# Mutating a nanobody against a GerMN domain-containing protein

The target was a GerMN domain-containing protein from Nocardioides sp. S5.

Target sequence: MCGCGTGQVQPVDRGVPVVLWLRGDDVLVPAPVDASCEDPSSEVVEATLRTLAAAPSTQERDRGLASALPPSARLELVATSDGLARVDVDLIDLGDPERLPFAVGQLVLSVTSAPGVDAVEMTTSGRLVEAPLPGGALADGAVTADDYAELLSGPDETADVPSDLGCPDPDPER

Starting nanobody, numbered sequentially rather than by an antibody scheme: QVQLQESGGGLVQPGGSLRLSCAASGTTSRLGLAGWYRQAPGKERELVASIWSGVITNYAESVEGRFTISRDNVKNTLYLQMNSLKPEDTAMYYCRDFLRNSWGQGTQVTVSS

Computed backbone of the complex, before any changes:
Amino acid sequence: MCGCGTGQVQPVDRGVPVVLWLRGDDVLVPAPVDASCEDPSSEVVEATLRTLAAAPSTQERDRGLASALPPSARLELVATSDGLARVDVDLIDLGDPERLPFAVGQLVLSVTSAPGVDAVEMTTSGRLVEAPLPGGALADGAVTADDYAELLSGPDETADVPSDLGCPDPDPER
Amino acid sequence: QVQLQESGGGLVQPGGSLRLSCAASGTTSRLGLAGWYRQAPGKERELVASIWSGVITNYAESVEGRFTISRDNVKNTLYLQMNSLKPEDTAMYYCRDFLRNSWGQGTQVTVSS
């Protein structure tokens, strides 16, 4: 394979935790976060939540990246256990309801990029929140990266479901 | 897909109250992300209130404190309680399911002395 100016671009998001930003109102794109896949899972999750709540950097905004999360959103890791991260979501204002599946996708895909995190469960004030899925269904509990993977497809993407976003699992037999 | 039917509109005096209902049928799925729009004559349709998961709400500034959106999961019905009604609230009110992009046919609210 010749990579002279036209080489295939490999995902920059392999082997690192990521956050997901919205581009063009219709696709989620990964960006790096200041954390390591060797850090404890809860610390990586907290880093992704902190980054999401802070919104895209100036450089990321200059590249057309935005967030579907409202600026008032507060995101708190409640617990991690057995591959499940429970995240409390405080949206003082819901924002634009049409973008909510993207906002939830940003949260779920970012959090599941952490090592050993397979699923996310959202709460608000201690009550479970029904997660809107991209196809219009509702999930009553935990959701996974696969549930939101279709939001990663842009107009120039050919991938079906990216299975290697973010940190690799630790040894799955352990 | 989902079919939405509004009811509860009518003629009311300023300061009065009405409760709009939006019944969902044609699916077993709950109204997980739904809202009310209104359209006054000569104006664009505007979002009045929305609700996610029965608990997270948003209101237009013009109705905050006067209108309350809620959802009954057992009846699969969305409500809009409208208090302290003003002539400016006169409009056709529409229910919307955001996830399925489905609309009801509307119910007329007229606030007139």
């Amino acid at each position: 394979m010749c990579g002279c100016g036209t080489g295939q671009v490999q995902p920059v998001d392999r082997g690192v935790p990521v956050v997901l930003w919205l581009r063009g109102d219709d696709v989620l794109v990964p960006a790096p976060v200041d954390a390591s896949c060797e850090d404890p899972s809860s610390e990586v999750v907290e880093a992704t939540l902190r980054t999401l709540a802070a919104a895209p950097s100036t450089q990321e905004r200059d590249r057309g990246l935005a967030s579907a999360l409202p600026p008032s959103a507060r995101l708190e890791l409640v617990a991690t256990s057995d591959g499940l991260a429970r995240v409390d979501v405080d949206l003082i204002d819901l924002g634009d309801p049409e973008r909510l599946p993207f906002a939830v996708g940003q949260l779920v895909l970012s959090v599941t990029s952490a090592p050993g995190v397979d699923a996310v469960e959202m709460t608000t004030s201690g009550r479970l929140v029904e997660a809107p899925l991209p196809g219009g269904a509702l999930a009553d509990g935990a959701v996974t990266a696969d549930d939101y993977a279709e939001l990663l497809s842009g107009p120039d993407e050919t991938a079906d479901v990216p299975s290697d976003l973010g940190c690799p699992d630790p040894d799955p037999e352990r | 897909q989902v079919q939405l039917q509004e009811s509860g509109g009518g003629l009311v005096q300023p300061g009065g109250s009405l409760r709009l209902s939006c019944a969902a049928s044609g699916t077993t799925s709950r109204l997980g992300l739904a809202g009310w729009y209104r359209q006054a004559p000569g104006k664009e349709r505007e979002l009045v209130a929305s609700i996610w998961s029965g608990v997270i709400t948003n209101y237009a500034e013009s109705v905050e404190g006067r209108f309350t959106i809620s959802r009954d999961n057992v009846k699969n019905t969305l409500y809009l309680q409208m208090n302290s009604l003003k002539p400016e609230d006169t409009a056709m009110y529409y229910c919307r399911d955001f996830l399925r992009n489905s609309w009801g046919q509307g119910t007329q609210v007229t606030v007139s002395s």

All structures and binding effects described here were predicted by computation, not measured.

## Variant 1: S53D

In this binder, S53D was predicted to reduce binding. Ser53, in CDR2, lay against the target's Val129 and Glu130 and hydrogen-bonded to the Glu130 backbone. Aspartate kept these contacts but brought a negative charge close to Glu130, and the salt bridge from the binder's framework Arg71 to that glutamate disappeared. Added bulk and charge repulsion may both have contributed. The starting design remained the parent sequence.

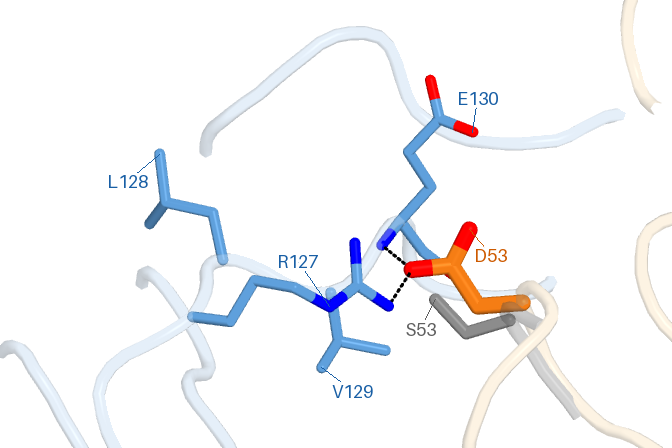
S53D near the target's Arg127, Leu128, Val129 and Glu130, with the old side chain in gray, the new one in orange and target residues in blue. Here and below, any dashes link polar atoms that lie close in one sampled model; the text goes by what most predictions agree on, which may be fewer bonds.

## Variant 2: N58A

For the binder carrying N58A, the predicted association with the target was favored over that of the parent sequence. Asn58, in CDR2, had rested on the target's Leu94, and alanine touched Asp93 as well. A methyl group may have settled against this loop more easily than a polar amide, which is costly to strip of water. N58A was carried forward.

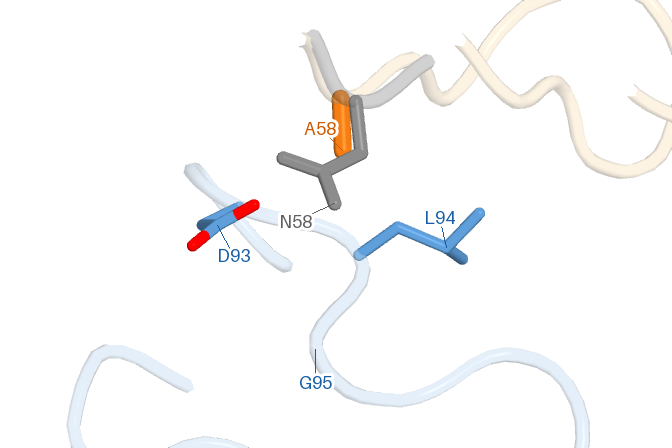
N58A beside the target's Asp93, Leu94 and Gly95.

## Variant 3: S53R, R96K and R100Y

The modeled complex suggested that S53R, R96K and R100Y together greatly loosened binding. In the parent sequence, Ser53 sat against the target's Val129 and Glu130. In CDR3, Arg96 formed a salt bridge with the target's Glu98, while Arg100 only grazed its Gly136. The mutant could not be placed reliably on the target, so there were no new contacts to interpret and no single mutation could be blamed. All three were dropped.

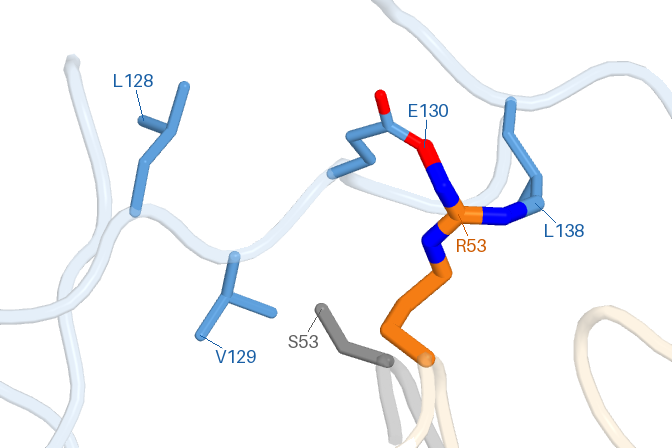
S53R with the target's Leu128, Val129, Glu130 and Leu138.

## Variant 4: G32L

In this binder, G32L left predicted binding about the same. Gly32, in CDR1, had hardly reached the target's Glu130 and Leu138. Leucine packed against both and against Pro132, while the binder's Ile56 gained contact with the target's Val129. There was evidently room for a larger side chain, but the extra contact brought no clear benefit. The parent sequence kept glycine.

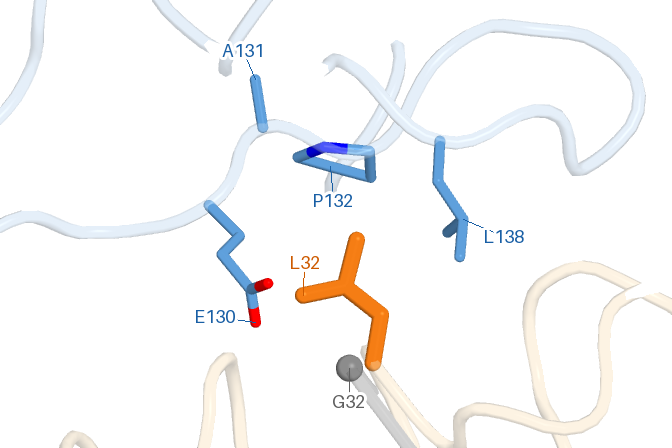
G32L among the target's Glu130, Ala131, Pro132 and Leu138.

## Variant 5: V55I

With V55I, the computed association was favored over that of the parent sequence. Valine and isoleucine at this CDR2 position both lay against the target's Thr124 and Arg127. Isoleucine keeps valine's branched shape and adds a carbon, so it may have covered the nonpolar parts of those residues more fully. V55I joined N58A in the parent sequence.

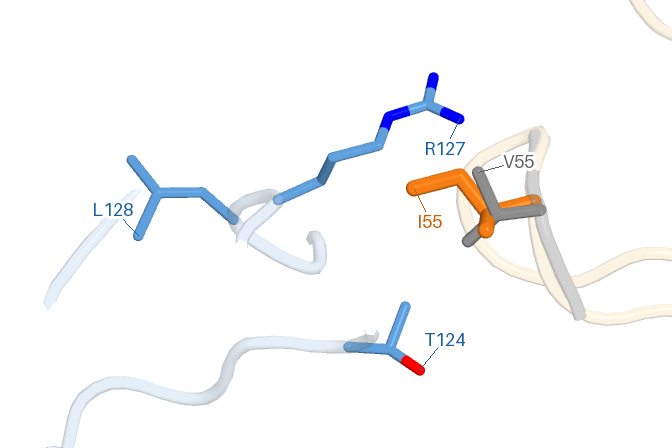
V55I next to the target's Thr124, Arg127 and Leu128.

## Variant 6: R96A

The model suggested that R96A loosened binding sharply. The binder's Arg96 had both leaned on the target's Glu98 and paired with its charge, whereas alanine made no lasting contact. The binder's Leu99 gained contact with the target's Pro101, but its Ala58 lost Asp93. The salt bridge was probably an important anchor for CDR3, and Arg96 was retained.

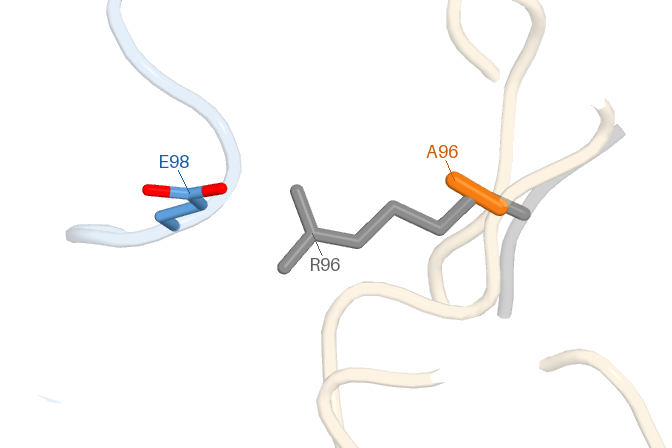
R96A opposite the target's Glu98.

## Variant 7: S53D

In a binder that now carried Ala58 and Ile55, S53D was predicted to reduce binding severely. Aspartate again preserved serine's contacts with the target's Val129 and Glu130 while placing like charges together. The binder's Arg71 again lost its salt bridge to Glu130, and this time Ile55 also came away from the target's Thr124. The disturbance thus seemed to spread to neighboring contacts. Serine stayed.

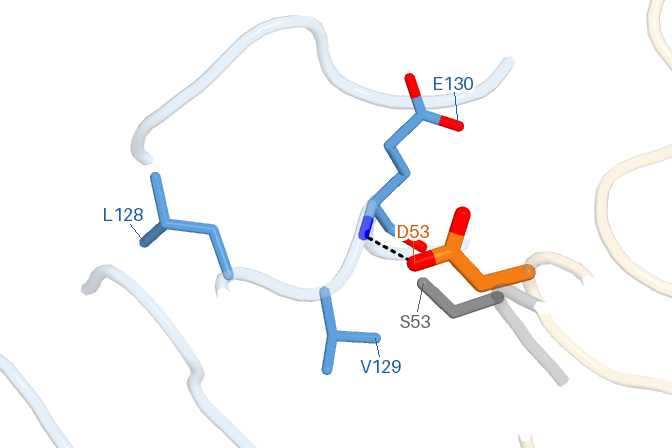
S53D alongside the target's Leu128, Val129 and Glu130.

## Variant 8: I51H

For the binder carrying I51H, the predicted association was strongly disfavored relative to the parent sequence. Ile51, in CDR2, only brushed the target's Leu94, and histidine had no persistent target contact. The changes lay around it: the binder's Trp52 and Ile56 lost the target's Leu94, and Ile55 lost Arg127. New contacts from the binder's Trp52, Ser53 and Thr57 did not compensate. Ile51 probably supported the shape of CDR2, a job for which a polar ring was ill suited. The mutation was discarded.

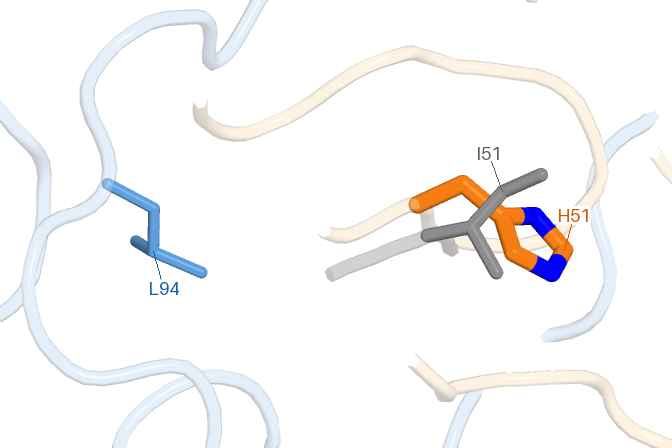
I51H near the target's Leu94.

## Variant 9: A58K

The modeled complex indicated that A58K loosened binding. Lysine kept alanine's contacts with the target's Asp93 and Leu94, and also reached Gly95, hydrogen-bonding to its backbone. These contacts alone did not explain the decline. Immobilizing and partly dehydrating a long, charged side chain may have cost more than the hydrogen bond returned. The parent sequence kept Ala58.

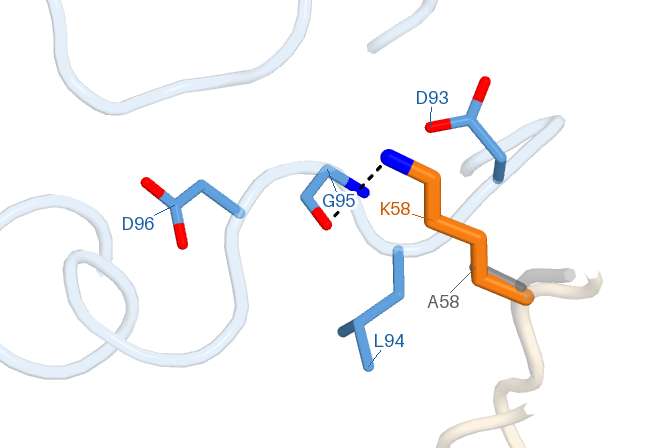
A58K along the target's Asp93, Leu94, Gly95 and Asp96.

## Variant 10: I56N

In this binder, I56N caused a large drop in predicted binding. Ile56, in CDR2, had nestled against the target's Leu91, Leu94 and Thr124. Asparagine still touched Leu94 but gave up the rest of that packing, forming a hydrogen bond to the Leu91 backbone instead. This largely hydrophobic patch appeared to need nonpolar cover more than a polar partner. I56N was not kept.

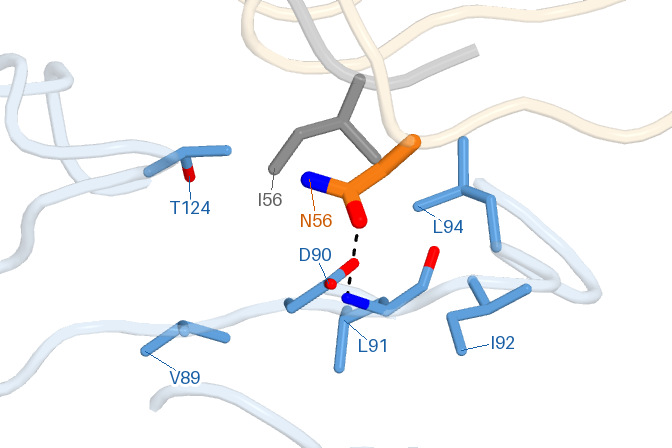
I56N with the target's Val89, Asp90, Leu91, Ile92, Leu94 and Thr124.

## Variant 11: I55T

With I55T, the computed association was far less favorable than for the parent sequence. Isoleucine had lain across the target's Thr124 and Arg127, but threonine kept only a faint touch on Thr124. The binder's Ser53 also stopped packing against the target's Glu130, and Ala58 lost Asp93. Threonine resembles valine with a hydroxyl replacing a methyl, so the order of isoleucine, valine, then threonine suggested that nonpolar bulk mattered here. Ile55 stayed.

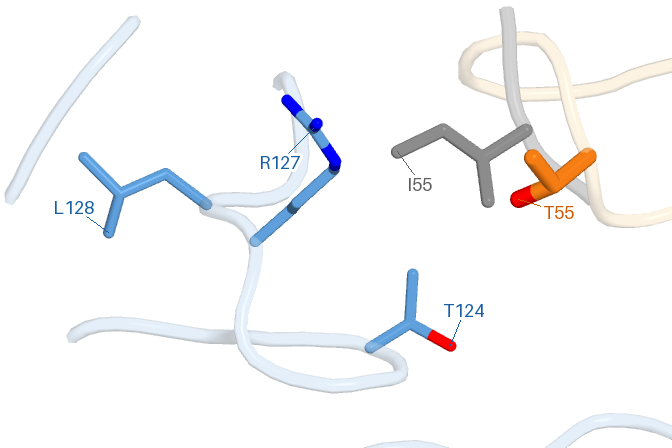
I55T facing the target's Thr124, Arg127 and Leu128.

## Variant 12: S53N

The model suggested that S53N loosened binding considerably. Like serine, asparagine touched the target's Val129 and Glu130 and bonded to the Glu130 backbone. Elsewhere, the binder's Arg30 lost its salt bridge to the target's Asp140, and Ala58 lost Asp93. Because asparagine is neutral, repulsion could not be the whole story at this position. More likely, the site was too tight for either asparagine or aspartate. Ser53 was retained.

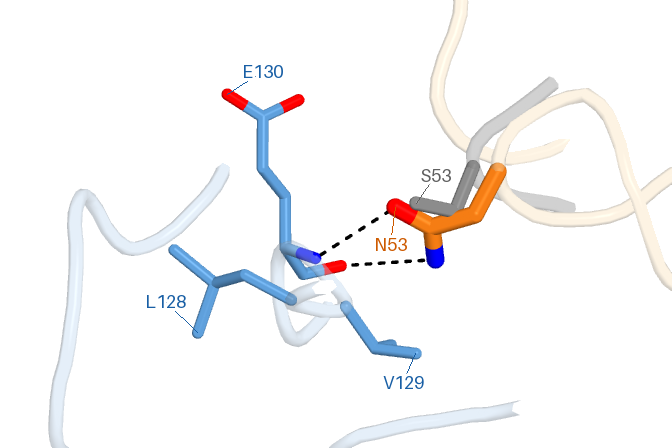
S53N against the target's Leu128, Val129 and Glu130.

## Variant 13: S53P, I55F and R96I

In this binder, S53P, I55F and R96I together were predicted to reduce binding drastically. They replaced the residues that met the target's Val129 and Glu130, its Thr124 and Arg127, and its Glu98, respectively. No trustworthy arrangement of the complex emerged. Proline restricts the backbone, phenylalanine needs more room and isoleucine cannot form a salt bridge, but their effects could not be separated. The parent sequence was unchanged.

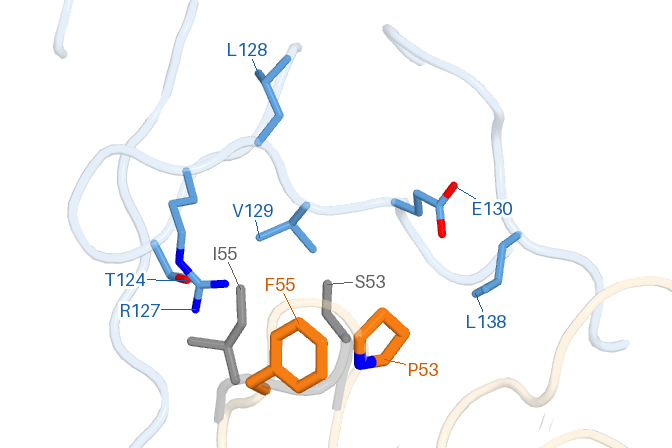
S53P and I55F with the target's Thr124, Arg127, Leu128, Val129, Glu130 and Leu138.

## Variant 14: R30Y

For the binder carrying R30Y, the predicted association was disfavored relative to the parent sequence. Arg30, in CDR1, had packed against the target's Glu130 and Leu138 and formed salt bridges with Glu130 and Asp140. Tyrosine kept only the Leu138 contact. An uncharged ring could cover the leucine but presumably could not replace the attraction to this acidic surface. Arg30 stayed.

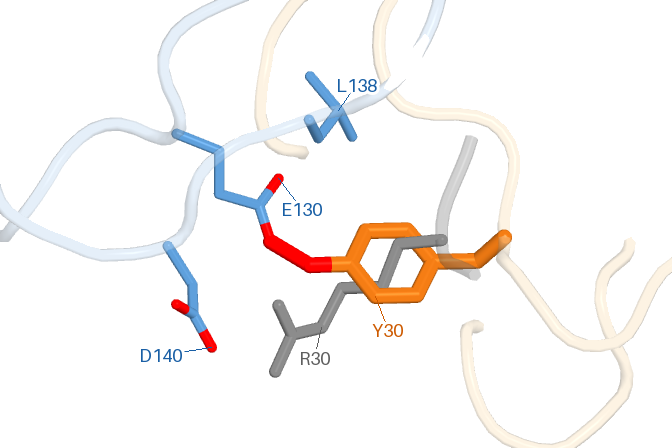
R30Y near the target's Glu130, Leu138 and Asp140.

## Variant 15: L99Y

The modeled complex indicated that L99Y loosened binding markedly. Leu99, in CDR3, had rested on the target's Pro132 and Gly136. Tyrosine kept Pro132 but traded Gly136 for Leu138. The binder's Arg96 also lost its packing against the target's Glu98, and Ala58 lost Asp93. The longer, rigid side chain may have nudged the binder out of position. The mutation was dropped.

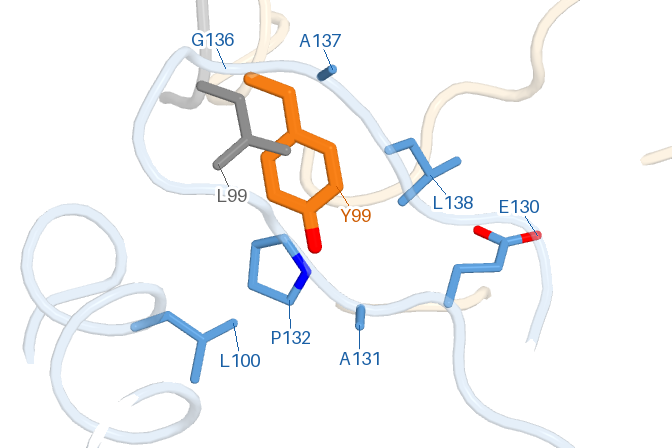
L99Y among the target's Leu100, Glu130, Ala131, Pro132, Gly136, Ala137 and Leu138.

## Variant 16: G32L, I56F and A58N

In this binder, G32L, I56F and A58N together were predicted to boost binding. Where Gly32 had made only glancing contact, leucine packed against the target's Glu130, Ala131, Pro132 and Leu138. Phe56 kept isoleucine's contacts with the target's Leu91 and Thr124, gave up Leu94, and reached Val89 and Val129. Asn58, restoring the starting residue, touched the target's Leu94 and hydrogen-bonded to its Gly95 backbone, though it lacked alanine's contact with Asp93. The binder's Thr57 gained a backbone-to-backbone hydrogen bond with Leu94, while CDR3 lost some packing against the target's Glu98 and Gly136.

Broader coverage of the hydrophobic patch by Phe56 was a plausible contributor, but that mutation was never tested alone. G32L had been neutral by itself, and alanine had earlier outperformed asparagine at position 58, so the credit belonged to the combination. All three were carried forward.

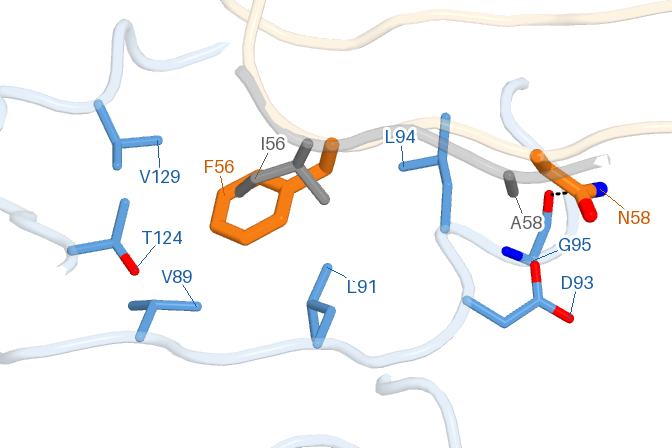
I56F and A58N with the target's Val89, Leu91, Asp93, Leu94, Gly95, Thr124 and Val129.

## The final design and what the target wants

Variant 16 was the best design overall. It differed from the start by G32L, V55I and I56F, and was predicted to bind far better, with a confidently modeled interface.

Final sequence: QVQLQESGGGLVQPGGSLRLSCAASGTTSRLLLAGWYRQAPGKERELVASIWSGIFTNYAESVEGRFTISRDNVKNTLYLQMNSLKPEDTAMYYCRDFLRNSWGQGTQVTVSS

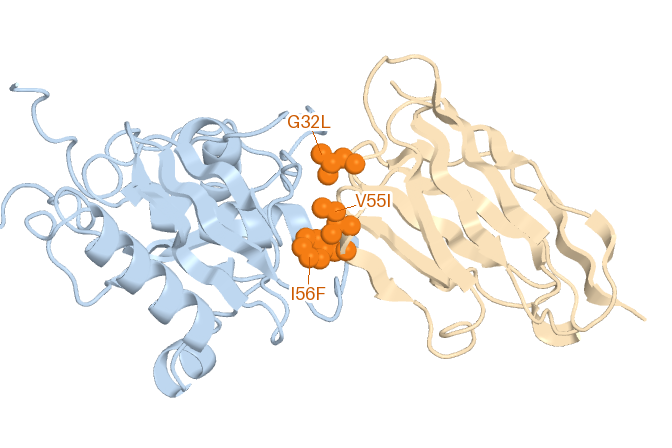
The final complex, with the target in pale blue, the binder in pale orange and side chains that differ from the start as orange spheres.

The predictions favored a hydrophobic CDR2 at the heart of the interface. The binder's Trp52, never mutated, packed among the target's Leu91, Leu94, Leu100, Val104, Met122, Val129 and Pro132. Beside it, binder position 55 did best with isoleucine, and position 56 suited a large nonpolar residue. The binder's Leu33, Leu47, Ser50 and Phe98, also untested, gathered around the target's Pro97.

The predictions also favored positive charge opposite the target's acidic residues: binder Arg96 against Glu98, and Arg30 against Glu130 and Asp140, with Arg71 also pairing with Glu130. Elsewhere in the binder, they favored a small serine at 53, a supporting isoleucine at 51 and leucine over tyrosine at 99. Position 32 accepted glycine or leucine, and position 58 suited alanine or, in the final combination, asparagine.

The changes to avoid, by these predictions, were polar residues at binder positions 51, 55 and 56, larger or acidic residues at 53, lysine at 58, tyrosine at 99, and loss of the positive charge at 30 or 96.